Target, an aromatic catabolism protein from Pseudomonadota: MSLEAVDVKAFATALPFVKAYGIDIVSVANGEVTIELPFDARFSGPVDQFPAALVGAAGDVAAVSSCLSMLPPGWALATLDFTVKMTGVAKGEKLRAKGRVLQAGRTNSVGAADIYAVSGERETLCGTVLATTRNFEIKPATRPQ

Starting design, a 67-residue minibinder: SLVAEIMEEAGEVDADEFLVLVDDMDPDEPPLEVNTFLGFRDEDGKIALARVTRVLRDGYYLVKYLN

The two are predicted to dock like this:
């Protein structure tokens, strides 16, 4: 069964910080999730430059959502950890994070994301994220009725 | 039963809280914490977000679904 961008978008927008930062799910396909995070002067520096924390957040959402899109039915995950490595200046109108699955394990998954600063039609790599999830089967113990 | 004992120990439970059993977690890892967000893929393949509202014993938790 394939996920639709609408399903991932509904899930991601339930997270308060995703709403607060205006994160948008742009595409979901083949275990790859792309998200965008707009520049907002409330969170960034004095110009169109993003702090490492926001580059990391964008990458985390993209990488972990990619891992989630590949989980079997009846399974859940939570982020175990992630790291962000800044590879360039994060200057642009928005960030674009392209997530993918590196390892879809049973009890752990590894996801990655490349994060780009976008200006007009140009995108320039500004960071990368490596994320690990802890996966587990979840069983209802009381029937919701 | 064990479920009945656990629900008794939980005391007051909100109508939107659900008891779940977490299975196949690495035993060397710590339990989930209150306010942990879980991405969950249900039996129909739909995605849900849940928040741990209470940590109980023996791998049981109370959660609220956010979507």

The site centred on two target strands. Binder strand 1 paired with the target's E137 to A141 stretch, and strand 2 with G74 to L77. Binder strand 3 lay against a hydrophobic patch around target F11, L15 and L68, while the loop after strand 1 reached target R106, R134 and F136.

All structures and binding outcomes here are computational predictions, not measurements. Each trial was built on and compared with the template, the best design up to that point.

## Trial 1: R41→Y

Binder R41, in strand 2, hydrogen-bonded to the backbone of target M1, S69 and L71, touched L3 and P73, and paired its main chain with G74 and W75. Tyrosine was predicted to weaken binding, and the swap was dropped. The variant could not be placed reliably on the target. Probably a rigid ring cannot replace arginine's reach and multiple hydrogen-bond donors.

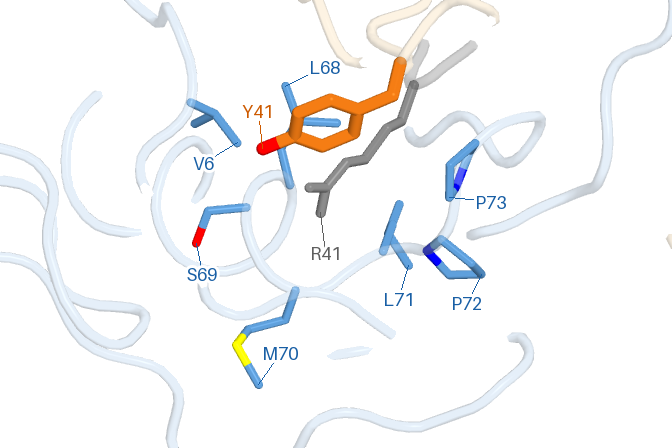
R41→Y near target S69, L71 and P73, with the old side chain gray, the new one orange and target residues blue. These views use one predicted model apiece and draw its polar contacts as dashes; only those that persist from model to model count as bonds in the text.

## Trial 2: I47→F

In binder strand 3, I47 rested against target L3, F11 and L68. Phenylalanine scored about level with the template, which stayed unchanged. The ring met target D7, V8, F11, L68 and S69, with a backbone hydrogen bond to D7. Binder F40, however, lost target G74, W75 and I138, so gains and losses may have cancelled.

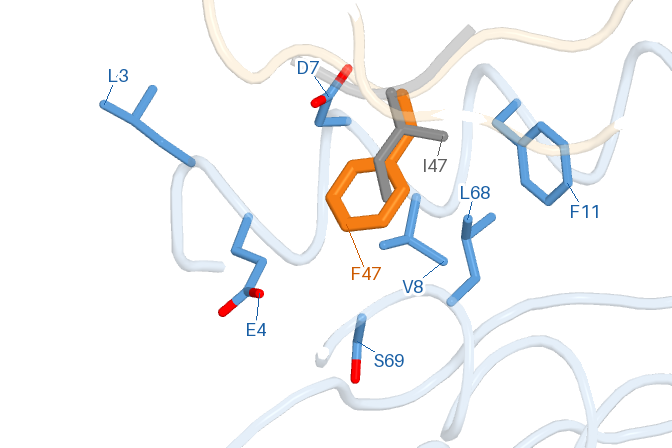
I47→F among target L3, D7, V8, F11 and L68.

## Trial 3: D42→R

D42, in binder strand 2, only grazed target P73 and G74. With arginine the modelled interface improved, and this became the template. R42 was just as peripheral, although binder R41 gained target L71 and P72, I47 gained V8, and Y60 lost A141. The contacts offer no clear explanation; reducing the binder's strong negative charge may have helped.

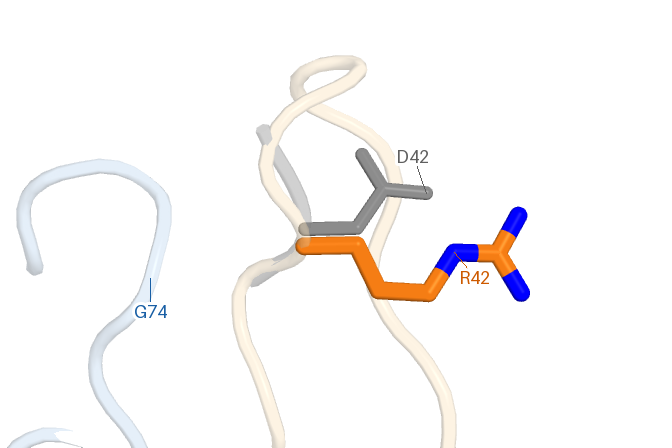
D42→R beside target G74.

## Trial 4: I47→V

Binder I47 now touched target L3, V8, F11 and L68. Shortening it to valine left predicted binding essentially unchanged, and isoleucine stayed. V47 no longer reached V8 but held the rest of the patch, which was apparently enough.

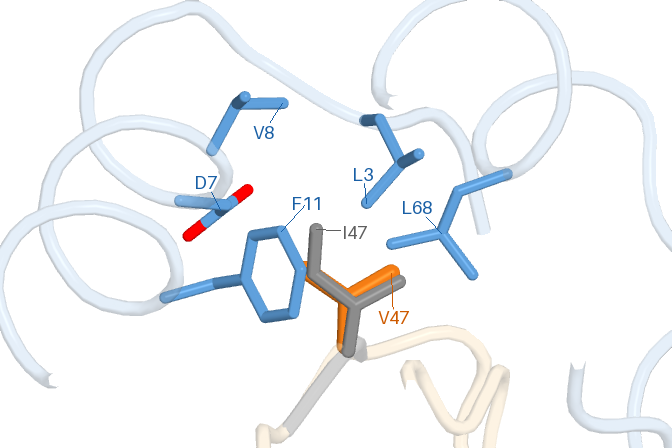
I47→V facing target L3, V8, F11 and L68.

## Trial 5: E43→V

Binder loop residue E43 leaned on target P73. The valine variant scored neither clearly above nor below the template and was not kept. V43 merely brushed target P73 and G74, suggesting that the glutamate's contact had contributed little.

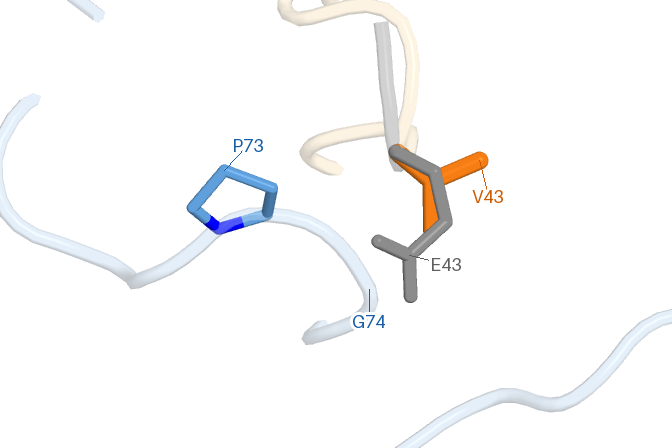
E43→V next to target P73 and G74.

## Trial 6: G39→V

G39, in binder strand 2, shared a main-chain hydrogen bond with target L77. Valine was predicted to destabilize the complex severely, so glycine remained. No dependable binding arrangement emerged. Having no side chain, glycine lets backbones approach closely, and a branched residue probably interferes with that fit.

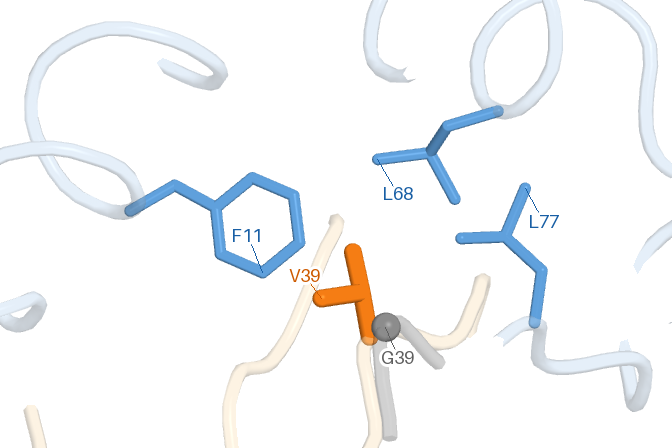
G39→V with target F11, L68 and L77.

## Trial 7: L21→W

Binder L21 paired through its backbone with target K139, as part of strand 1. Tryptophan scored below the template and was set aside. W21 kept the hydrogen bond and added packing against target K139 and R143. But binder L19 lost its backbone bonds to target A141 and T142, and F18 lost P144, so the bulky ring seems to have loosened the neighbouring strand pairing.

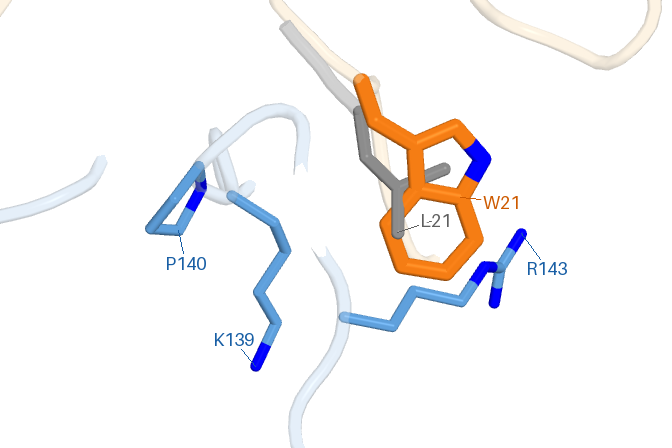
L21→W alongside target K139, P140 and R143.

## Trial 8: D23→E

Further along strand 1, binder D23 formed a salt bridge with target K139 and a backbone hydrogen bond with E137, whose negative charge lay close by. Glutamate was predicted to strengthen binding and was carried forward. It kept the same partners, while binder F18 gained target R143. The extra methylene may let the carboxylate sit more comfortably between the attractive lysine and the repulsive glutamate.

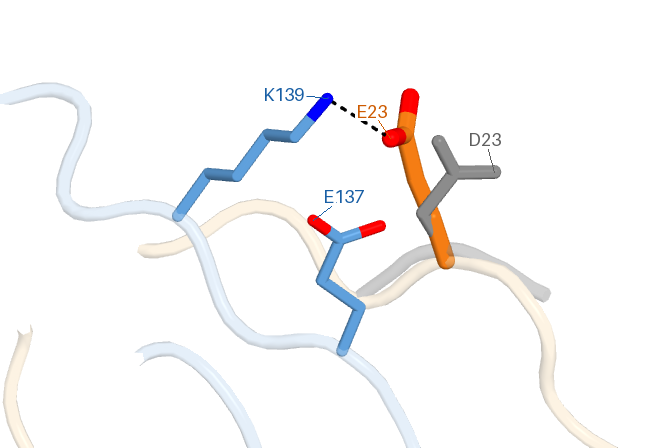
D23→E near target E137 and K139.

## Trial 9: V20→L

V20, also in binder strand 1, nestled against target I138 and P140. The modelled interface deteriorated sharply with leucine, and valine stayed. L20 touched the same residues, but other binder contacts disappeared: F18 with target R143, D24 with W75, and F40 with G74. A longer side chain may have wedged the surfaces apart, and leucine also favors strands less than valine does.

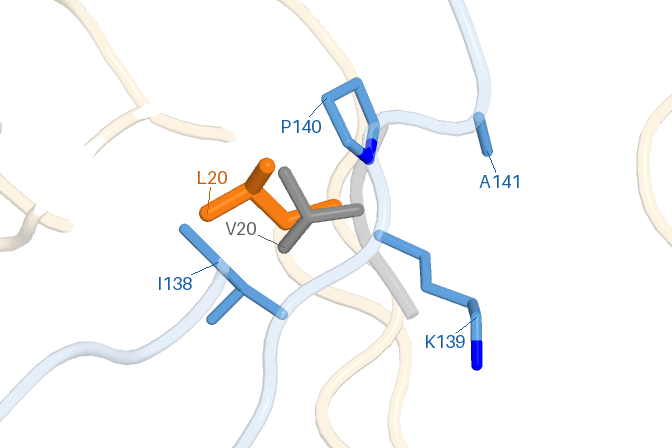
V20→L against target I138 and P140.

## Trial 10: F18→V, F40→V and L66→Y

On the binder, F18 in strand 1 touched target R143 and P144, F40 in strand 2 covered G74, A76 and I138, and loop residue L66 skimmed A14. Together the swaps were predicted to stabilize the complex, and all three entered the template.

V18 had no consistent partner, V40 kept only target A76, and Y66 remained at the edge of A14. Binder L19 also lost its interactions with target T142. These thinner contacts do not explain the gain, and no single swap can be credited.

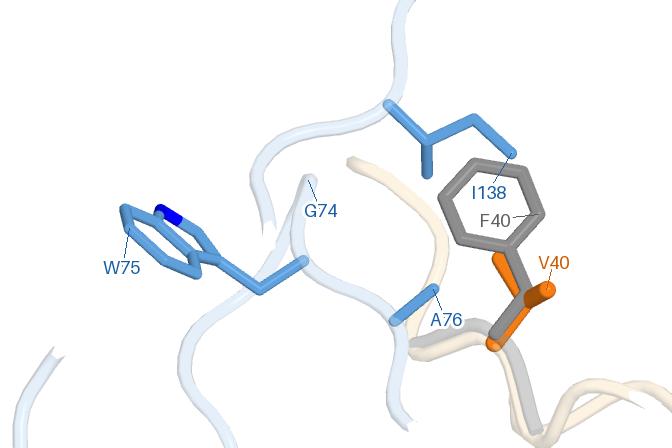
F40→V with target G74, W75, A76 and I138.

## Trial 11: G39→D

Binder G39 still made its backbone bond to target L77. Aspartate scored far below the template and was rejected. The binder shifted on the target, leaving D39 bonded to the backbone of target T142 and touching P144. Binder D24 lost target W75, and E29 and P30 lost R134. The original arrangement probably could not accommodate a charged side chain in such a close, hydrophobic spot.

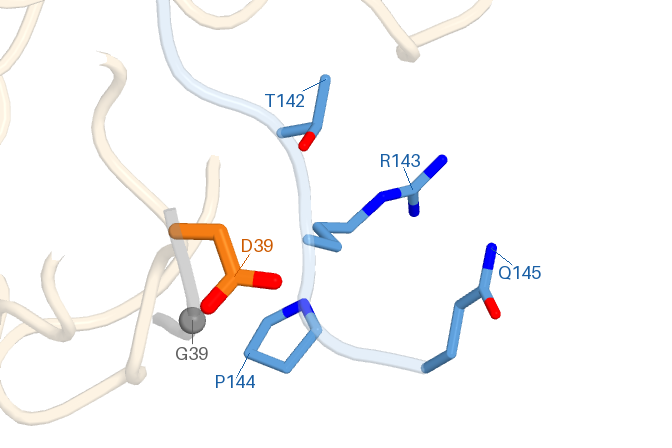
G39→D near target T142 to Q145, with the old binder laid onto the new pose.

## Trial 12: L32→A

L32 reached from a binder loop to the ring of target F136. Cutting it back to alanine was predicted to weaken binding greatly, so leucine was retained. A32 made only glancing contact with target R134. Binder M25 also lost target F136, and F37 lost L15, suggesting that leucine both covers the ring and supports the surrounding packing.

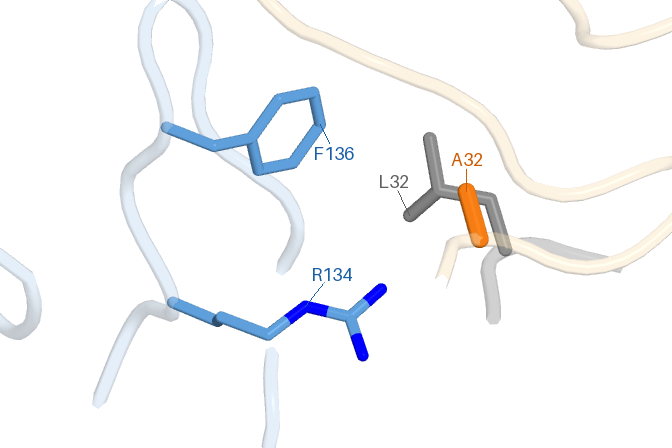
L32→A beside target R134 and F136.

## Trial 13: D26→S

In the same binder loop, D26 lay just within reach of target T107. Serine made no appreciable difference to the modelled interface, and the template stood. S26 was equally marginal, so this position probably contributes little.

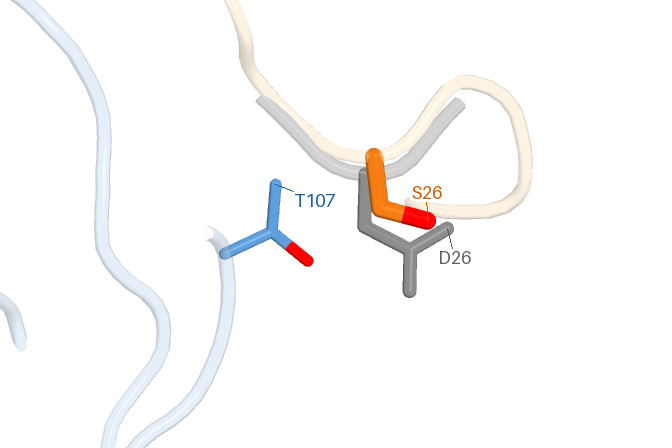
D26→S near target T107.

## Trial 14: D24→T, G39→V and L49→I

Binder loop residue D24 touched target W75 and formed a salt bridge with R106, close to the like charge of E137. Binder G39 paired with target L77, and L49 in strand 3 lay on F11, A14 and L15. The combination was predicted to destabilize the complex heavily, and none of it was kept.

T24 had no lasting contact, while I49 retained leucine's partners. V39 kept the backbone bond and pressed against target F11, L68 and L77, but binder M25 lost target F136, F37 lost L15, and R41 lost its bond to S69. Valine is the likeliest cause, given its result alone in trial 6, though the missing salt bridge may have added to the cost.

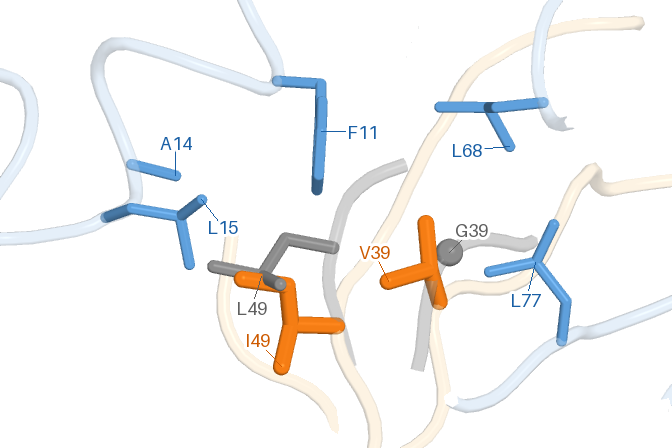
G39→V and L49→I among target F11, A14, L15, L68 and L77.

## Trial 15: I47→F

In the current template, binder I47 contacted target D7, F11 and L68. Phenylalanine scored above the template and was adopted. F47 gave up target F11 but spread across D7, V8, L68 and S69. The same swap had been neutral in trial 2, where binder F40 lost contacts. With valine now at position 40, the larger ring may have fitted without that cost, although other positions had changed too.

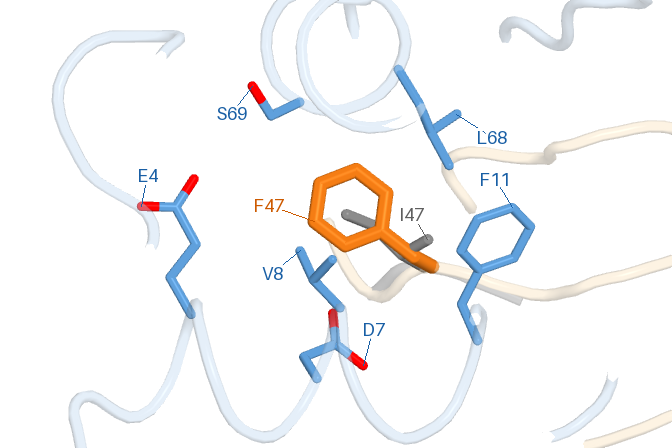
I47→F with target D7, V8, F11, L68 and S69.

## Trial 16: T36→M, F47→P and N67→V

Binder T36, in strand 2, lightly touched target A78. F47 lay across target D7, V8, L68 and S69, and the binder's terminal N67 grazed A10, F11 and A14. The modelled interface deteriorated, and the swaps were discarded.

M36 found no regular partner, P47 touched target L3, D7, F11 and L68, and V67 met A10. Binder R41 traded target P72 and P73 for L3 and L68. Proline is a plausible culprit because it lacks a backbone NH and suits strands poorly, but it was not tested alone.

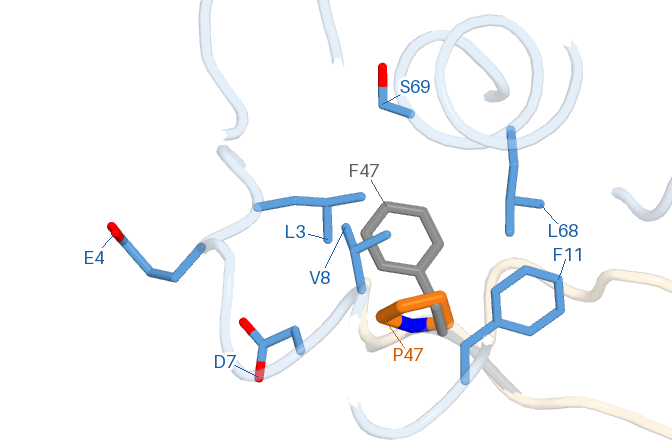
F47→P facing target L3, D7, V8, F11 and L68.

## Trial 17: V40→D

V40, in binder strand 2, sat against target A76. Aspartate was predicted to weaken binding, and valine stayed. D40 still touched A76, while binder V22 gained target I138 and E43 gained G74. The likely cost was stripping water from a carboxylate in mostly nonpolar surroundings.

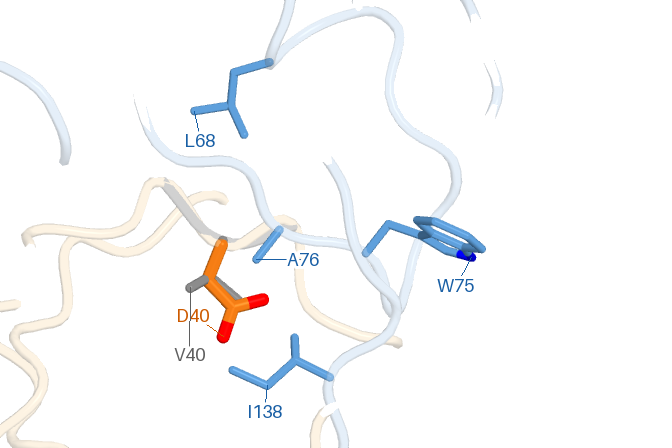
V40→D near target W75, A76 and I138.

## The best design

The template from trial 15 was the best overall and scored far above the starting design. It carried F18→V, D23→E, F40→V, D42→R, I47→F and L66→Y, and its interface was predicted with confidence.

Final sequence: SLVAEIMEEAGEVDADEVLVLVEDMDPDEPPLEVNTFLGVRREDGKFALARVTRVLRDGYYLVKYYN

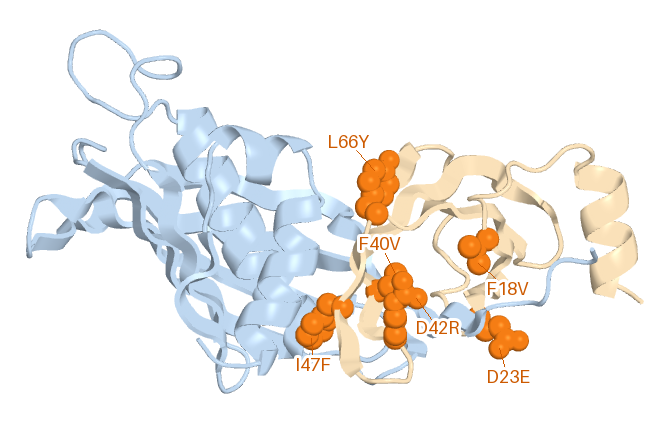
The whole final complex, with the target pale blue, the binder pale orange and side chains that differ from the start as orange spheres.

## What this target wants

The predictions favor a binder that preserves backbone pairing along both target strands: binder L19, L21 and E23 with target A141, K139 and E137, and binder G39 and R41 with target L77, G74 and W75. They prefer glycine at 39, a compact valine at 20, and arginine at 41 to reach the target backbone at S69 and L71.

Around that pairing, the models favor hydrophobic cover. Binder L32, supported by V22, M25 and L38, shields target F136, while binder L49 covers target F11, A14 and L15. Position 47 tolerated valine, isoleucine or phenylalanine, with the ring ahead only in the later template, and position 40 suited a nonpolar residue. Among charged binder residues, glutamate was preferred at 23, facing target K139, and arginine at 42, while D24 maintained a salt bridge with target R106. Positions 26 and 43 were indifferent to the swaps tried.

The predictions argue against a side chain at 39, extra bulk at 20 or 21, a small residue at 32, an acid at 40, tyrosine at 41 and possibly proline at 47.